# Edits to a minibinder against a Salvia hispanica protein

The covered surface of the target, rosmarinate synthase-like isoform X1 from Salvia hispanica, comprised an exposed strand edge, with a stretch of loops and short helices on one side and a longer helix on the other. The binder was a 72-residue miniprotein. All structures and binding outcomes here came from computation, not measurement.

Target sequence: MKTRVIESTMVKPMEETPSGCVWLSNIDLVLPETHHTRCIYFYRCDGGASFFDTAALKAALSRTLVEFYPYAGRLRRDDNGRIEINCNGEGVSFVEVECDGALDDLGDFCIPRPDLSLAPTVDYSKGISTFLPFLVKLTRFKCSGATLGFAGEHHTTDGISGNNFINTWSAIARGLTTVPPASC

Starting binder: EVIEIDDDDDLRLLMKALLKRNNSAMVEYDELNDRWTLFARLSKDDDRVLVVYYDEERDKYRARIERDVAFF

Co-folded model of the target and the binder:
Amino acid sequence: MKTRVIESTMVKPMEETPSGCVWLSNIDLVLPETHHTRCIYFYRCDGGASFFDTAALKAALSRTLVEFYPYAGRLRRDDNGRIEINCNGEGVSFVEVECDGALDDLGDFCIPRPDLSLAPTVDYSKGISTFLPFLVKLTRFKCSGATLGFAGEHHTTDGISGNNFINTWSAIARGLTTVPPASC
Amino acid sequence: EVIEIDDDDDLRLLMKALLKRNNSAMVEYDELNDRWTLFARLSKDDDRVLVVYYDEERDKYRARIERDVAFF
Repeated sequence: MKTRVIESTMVKPMEETPSGCVWLSNIDLVLPETHHTRCIYFYRCDGGASFFDTAALKAALSRTLVEFYPYAGRLRRDDNGRIEINCNGEGVSFVEVECDGALDDLGDFCIPRPDLSLAPTVDYSKGISTFLPFLVKLTRFKCSGATLGFAGEHHTTDGISGNNFINTWSAIARGLTTVPPASC
Repeated sequence: EVIEIDDDDDLRLLMKALLKRNNSAMVEYDELNDRWTLFARLSKDDDRVLVVYYDEERDKYRARIERDVAFF
């Protein structure tokens, strides 16, 4: 199957956000390397195609990044070698590709091993200051389906509630209002 | 309520059945440990998620049902 890049965008927070560095934690100093956790969502189209509208996904992400603004920043090491996020608002990489095959042509999806080409790639060879904390790859298939792949940097997603980030983005993209959790 | 998954064919059948019912599934890949975790809703709009994970003590995949899972 062949793929073609439709569009590559750096999605920024939709409003001005706090600047400065967010310090992740002291335990991050003992980790010898960083990596990205990769997730791939598989969607068979069911006729309600507005869920995968690229503009809606990007707008929802841009809105989510106002609250979760460190995800739009860049990693660095401070003077003591600790990993922190420079919250510079540079954005999240969002790449949309088109595949000339059908989703069902992936066979049994992730078994025995996921097709990691459906997730963003990260070039670790250029040093930590070049790493994006979060990247997105949307793949559209000819027949009916799509995949939505993420790569989230381990220190960022562990330190800044990765589950809440994904759920907030999903809720806004689906047109839902996020309800704050009850205190206590 | 943990279910053992005997081999890859059983896992493929389970995932195919869940995707047919729900139109979506998710895979999370831990590159550091070369492990993946599979997530699928039991049905569309259901807050229950079947989680298929690797059990290192038993050296096999197992499944359980959870709530409060992040699922796009």

Each step edited the best design so far, called the parent, and was compared with it.

## Step 1: V27P, D34E, W36Y

Binder Val27 made backbone hydrogen bonds with target Ile40, Asp34 formed a salt bridge with target Arg113, and Trp36 lay against target Pro112 and Pro114. In the predictions, these edits appeared to compromise binding severely. No reliable pose emerged. Proline lacks an amide hydrogen and may have broken the strand pairing.

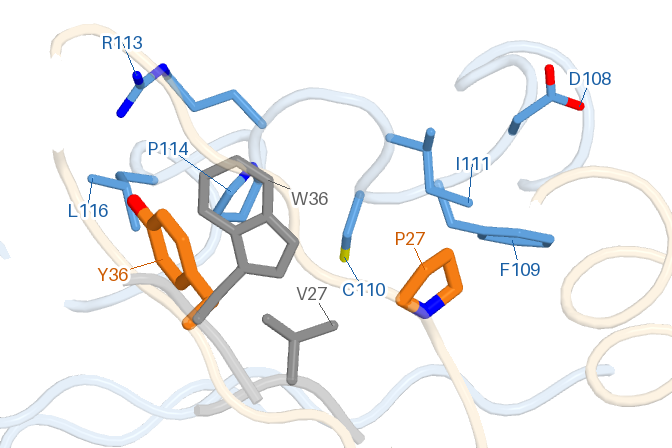
V27P and W36Y, overlaid on the parent's pose near target Cys110 and Pro114, with old side chains gray, new ones orange and target residues blue. Dashes in these pictures mark polar contacts in a single prediction; the text follows the consensus of the predictions, so the two can differ.

## Step 2: V27E, Y29V, D34N

Binder Val27 touched target Phe42, Cys110 and Pro114, Tyr29 covered target Pro114 and Leu116, and Asp34 paired with target Arg113. Given these edits, the model expected diminished binding. Backbone pairing survived, but those side-chain contacts vanished. Glutamate probably suited the nonpolar patch poorly.

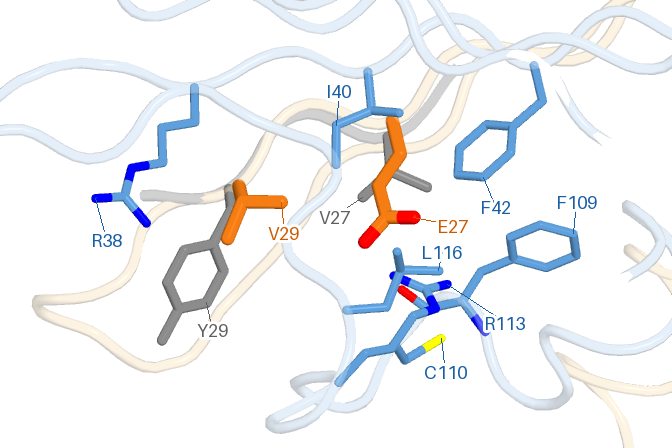
V27E and Y29V near target Arg38, Phe42 and Leu116.

## Step 3: A70S, F71I

Binder Ala70 touched target Asn167, and Phe71 rested on target Tyr41. Basically, the pair pushed predicted binding downward. Ser70 hydrogen-bonded to that asparagine and Ile71 still met the tyrosine, so the contacts offered no clear explanation.

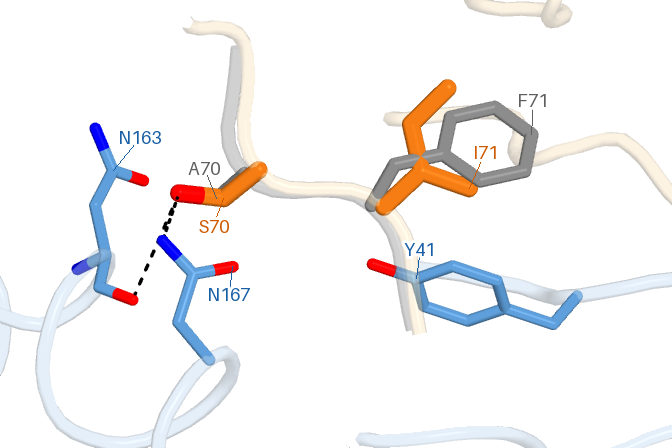
A70S and F71I near target Tyr41 and Asn167.

## Step 4: D8Y, E28P

Binder Asp8 touched target Ile111, and Glu28 met target Thr37 and Cys39. The edits appeared to weaken modelled binding. Tyr8 kept its contact, but Pro28 reached only the cysteine, and binder Arg41 approached target Arg174. Strand strain or charge repulsion may have contributed.

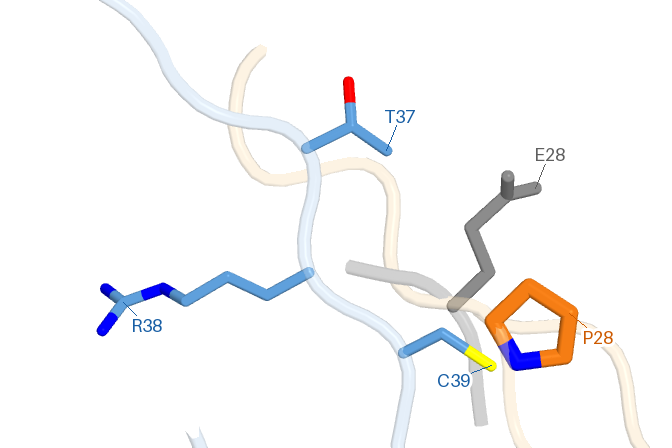
E28P beside target Thr37, Arg38 and Cys39.

## Step 5: M15L, M26K, E31P

Binder Met15 lay on target Ile111, Met26 touched target Cys39 and Tyr41, and Glu31 formed a salt bridge with target Arg38. Here the model expected improved binding, and the variant became the parent. Leu15 only grazed the isoleucine, Lys26 kept the tyrosine, and Pro31 settled against target His35 and His36. Binder Arg12 and Lys16 gained salt bridges to target Asp105. Proline may have steadied its loop, though no edit was isolated.

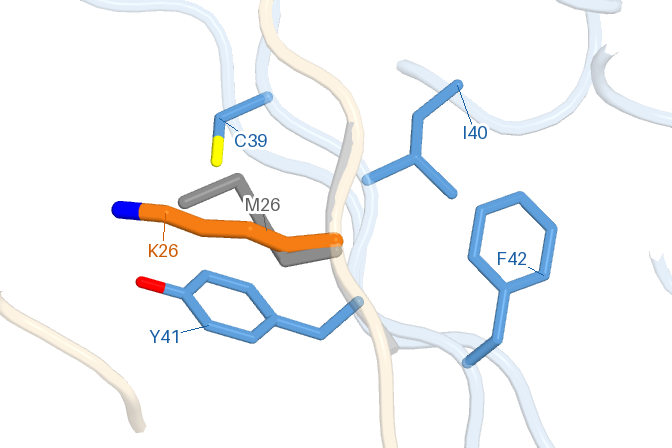
M26K near target Cys39 and Tyr41.

## Step 6: V27A, L32Y

Binder Val27 nestled among target Ile40, Phe42 and Pro114, while Leu32 touched target His35. These edits pushed predicted binding downward. Tyr32 added a hydrogen bond to the histidine, but Ala27 packed against only the proline, probably leaving the patch underfilled.

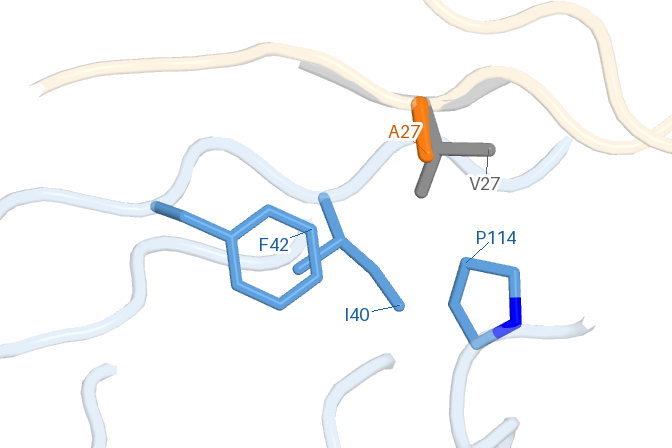
V27A among target Ile40, Phe42 and Pro114.

## Step 7: D8R, K26E, P31I

Binder Asp8 touched target Ile111, Lys26 met target Tyr41, and Pro31 lay against target His35 and His36. The combination appeared to compromise predicted binding badly. Without a trustworthy pose, the loss could not be traced to either charge reversal or the proline's removal.

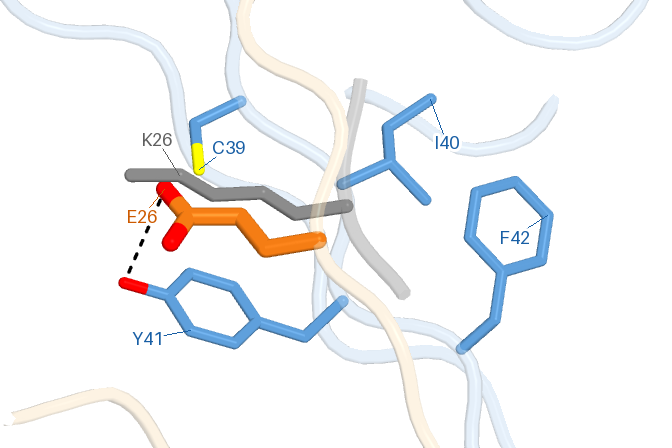
K26E near target Cys39 and Tyr41.

## Step 8: E28D, Y61E, F72Y

Binder Glu28 touched target Cys39, Tyr61 brushed target Ile111 and Pro112, and Phe72 filled a pocket including target Leu57, Leu148, Phe150 and Trp169. Given these edits, the model expected greatly diminished binding. Asp28 made only glancing contact, Glu61 made nothing lasting, and Tyr72 lost those pocket residues. Its hydroxyl was probably costly to bury among hydrophobic groups.

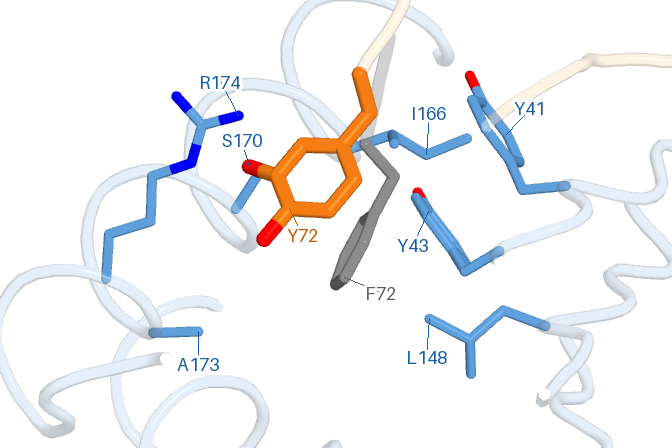
F72Y near target Tyr41, Tyr43, Ser170 and Arg174.

## Step 9: L11S, E28R, A70S

Binder Leu11, Glu28 and Ala70 touched target Ile111, Cys39 and Asn163, respectively. Together, the edits pushed predicted binding far downward. Arg28 shifted to target Thr37, and Ser70 bonded to target Asn167. Ser11 scarcely reached the isoleucine and binder Arg12 lost its salt bridges, suggesting a loosened helix.

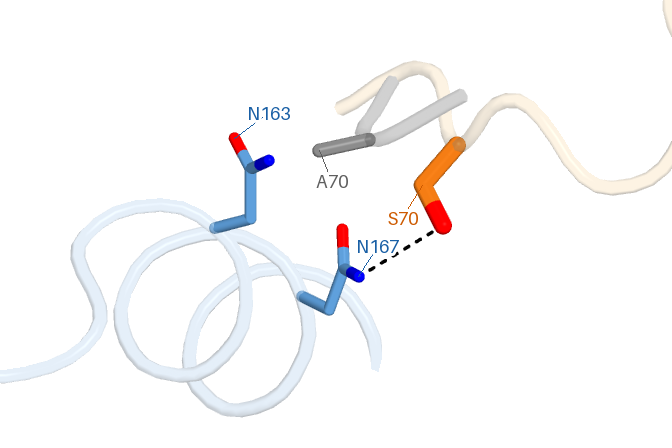
A70S near target Asn163 and Asn167.

## Step 10: D34Q, F72Y

Binder Asp34 paired with target Arg113, and Phe72 occupied the pocket. The edits appeared to weaken modelled binding sharply. Neutral Gln34 lost the salt bridge, and Tyr72 touched only target Asn167, again suggesting that the pocket excluded a hydroxyl.

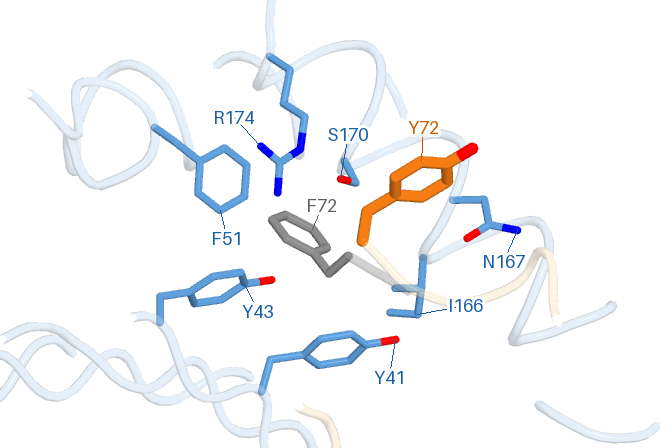
F72Y near target Tyr41, Asn167 and Ser170.

## Step 11: L19F, N23G, D68G

Binder Leu19 touched target Leu106, Asn23 paired its backbone with target Arg44, and Asp68 had no stable partner. The model expected improved binding, and all three edits were carried forward. Phe19 spread across target Phe42, Tyr43, Arg44, Leu103 and Phe109, while Gly23 kept the pairing and Gly68 stayed free. The ring's broader packing plausibly helped, although the glycines may have contributed.

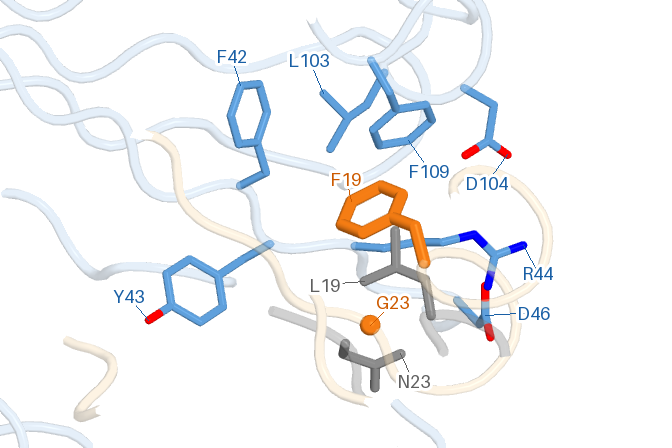
L19F and N23G near target Phe42, Arg44 and Leu103.

## Step 12: F19L, W36F, F72V

Binder Phe19 covered the patch around target Phe42, Trp36 lay along target Pro112 to Pro114, and Phe72 filled the pocket. Basically, the edits pushed predicted binding downward. Phe36 kept its partners, but Leu19 retained only target Arg44, and Val72 lost target Phe52, Leu57 and Trp169. Both aliphatic side chains probably left space unfilled.

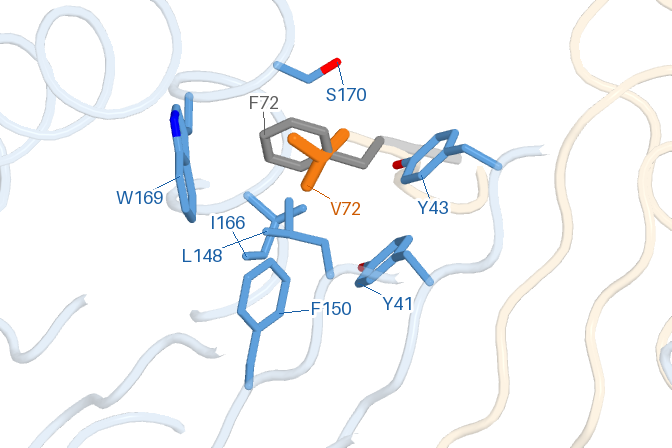
F72V near target Tyr41, Phe150 and Ser170.

## Step 13: R12K, R41P

Binder Arg12 touched target Ile111 and formed a salt bridge with target Asp108, while binder Arg41 had no lasting contact. The pair appeared to boost predicted binding and entered the parent. Lys12 kept only the isoleucine, Pro41 stayed off the target, and binder Phe19 and Ala25 gained target Leu106. The gain had no obvious cause and may have been indirect.

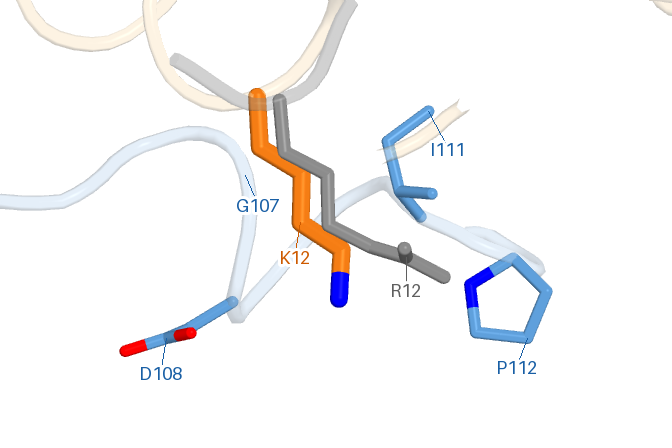
R12K near target Asp108 and Ile111.

## Step 14: L11I, A70M

Binder Leu11 rested on target Ile111, and Ala70 skimmed target Tyr41 and Asn167. Given these edits, the model expected diminished binding. Met70 met the asparagine, but binder Ile11 and Tyr61 both lost target Ile111. Isoleucine's earlier branching may have fitted less well.

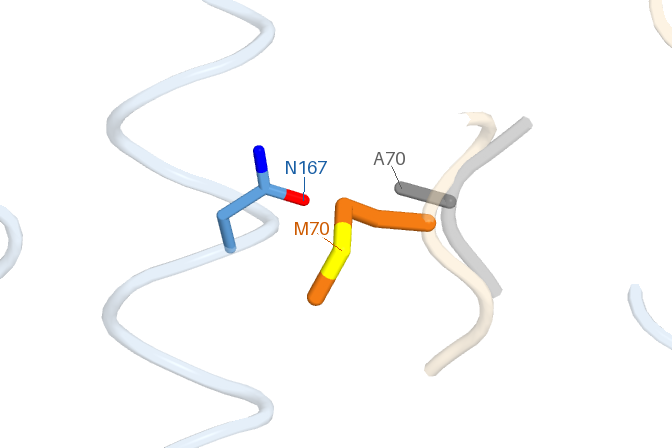
A70M beside target Asn167.

## Step 15: K12L, F19V, F72W

Binder Lys12 touched target Ile111, Phe19 covered its broad patch, and Phe72 sat in the pocket. These edits pushed predicted binding steeply downward. Leu12 moved to target Pro112 through Pro114, and Val19 reached only target Phe42. Trp72 kept the pocket contacts, so the loss may have arisen in the helix, though crowding by the larger ring remained possible.

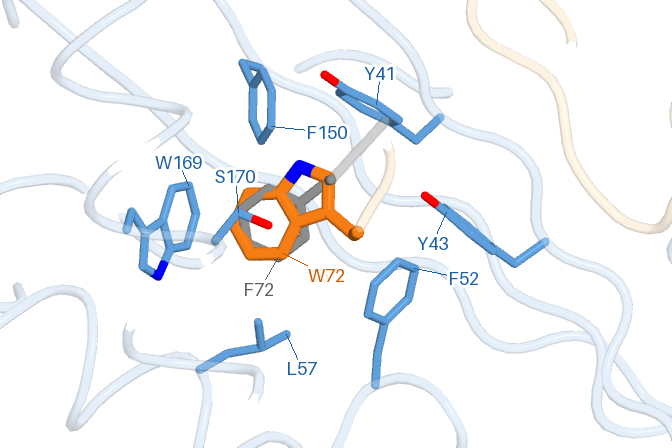
F72W among target Phe52, Leu57, Phe150 and Trp169.

## Step 16: L11H, F71D, F72Y

Binder Leu11 touched target Ile111, Phe71 lay on target Tyr41, and Phe72 was in the pocket. The edits appeared to compromise modelled binding heavily. His11 kept its partner, but Asp71 left the tyrosine, which became the sole contact of binder Tyr72. The more polar tail probably could not anchor itself.

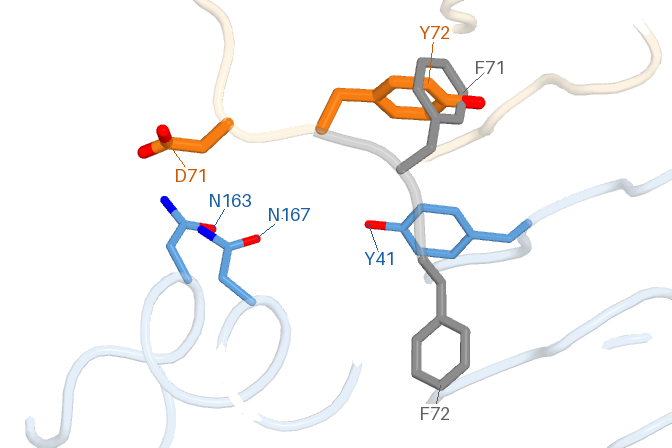
F71D and F72Y near target Tyr41 and Asn167, with the parent overlaid on the new pose.

## Step 17: A70L, F72L

Binder Ala70 grazed target Tyr41 and Asn167, and Phe72 held the pocket. The model expected reduced binding. Leu70 packed against the tyrosine, while Leu72 lost much of the pocket and binder Phe71 took over target Leu57 and Leu148. The neighboring ring seemingly compensated only in part.

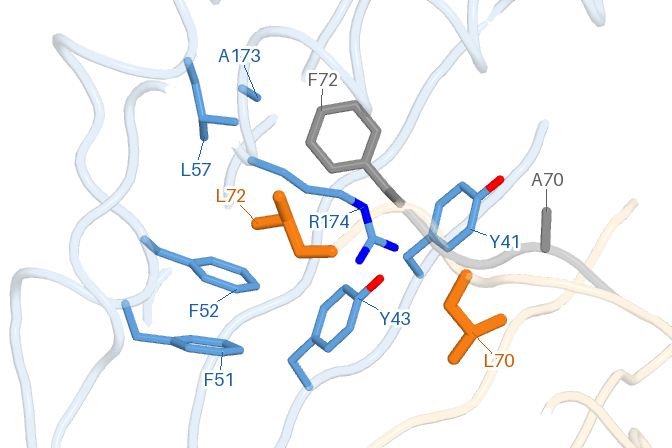
A70L and F72L near target Tyr41, Phe52 and Arg174.

## Step 18: K12R, K26M

Binder Lys12 touched target Ile111, and Lys26 touched target Tyr41. Basically, these reversions left predicted binding about where it was, and the parent stayed. Arg12 added target Gly107, and Met26 regained target Cys39. Unless their effects cancelled, the gains in steps 5 and 13 probably owed more to the accompanying edits.

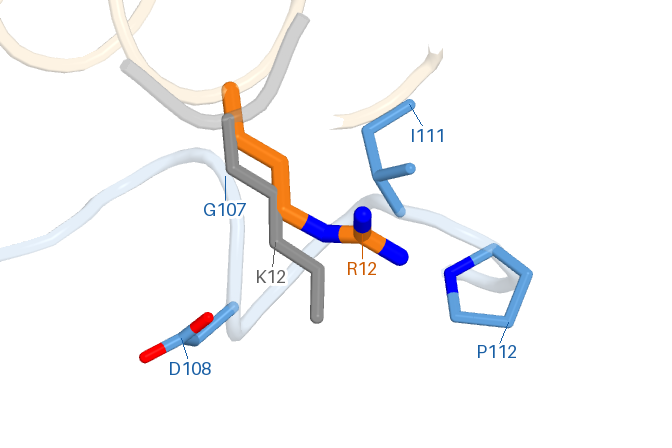
K12R near target Gly107 and Ile111.

## What the predictions favor

The best design came from step 13 and carried R12K, M15L, L19F, N23G, M26K, E31P, R41P and D68G. Its interface was modelled with confidence, and its predicted binding far exceeded that of the start.

Final binder: EVIEIDDDDDLKLLLKALFKRNGSAKVEYDPLNDRWTLFAPLSKDDDRVLVVYYDEERDKYRARIERGVAFF

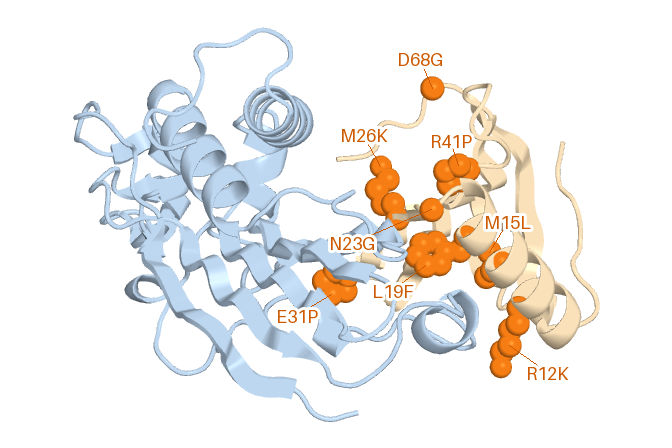
The final complex, target pale blue and binder pale orange, with side chains differing from the start as orange spheres.

The predictions favored a binder strand paired with target Arg38 to Arg44 and flanked by hydrophobic anchors. Binder Phe72 suited the pocket around target Leu57, Phe150 and Trp169, and Phe19 suited the patch at target Phe42 and Leu103. Binder Val27, Tyr29 and Trp36 covered the surface around target Pro114 and Leu116, with Leu11 on target Ile111, Pro31 by target His35, and acidic Asp34 facing target Arg113. Binder positions 12 and 26 appeared to accept either long side chain compared in step 18.

The predictions disfavored variants with tyrosine at binder position 72, smaller side chains at 19, 27 or 72, proline at 27 or 28, or no negative charge at 34. Because edits always came in groups, each preference remained an inference.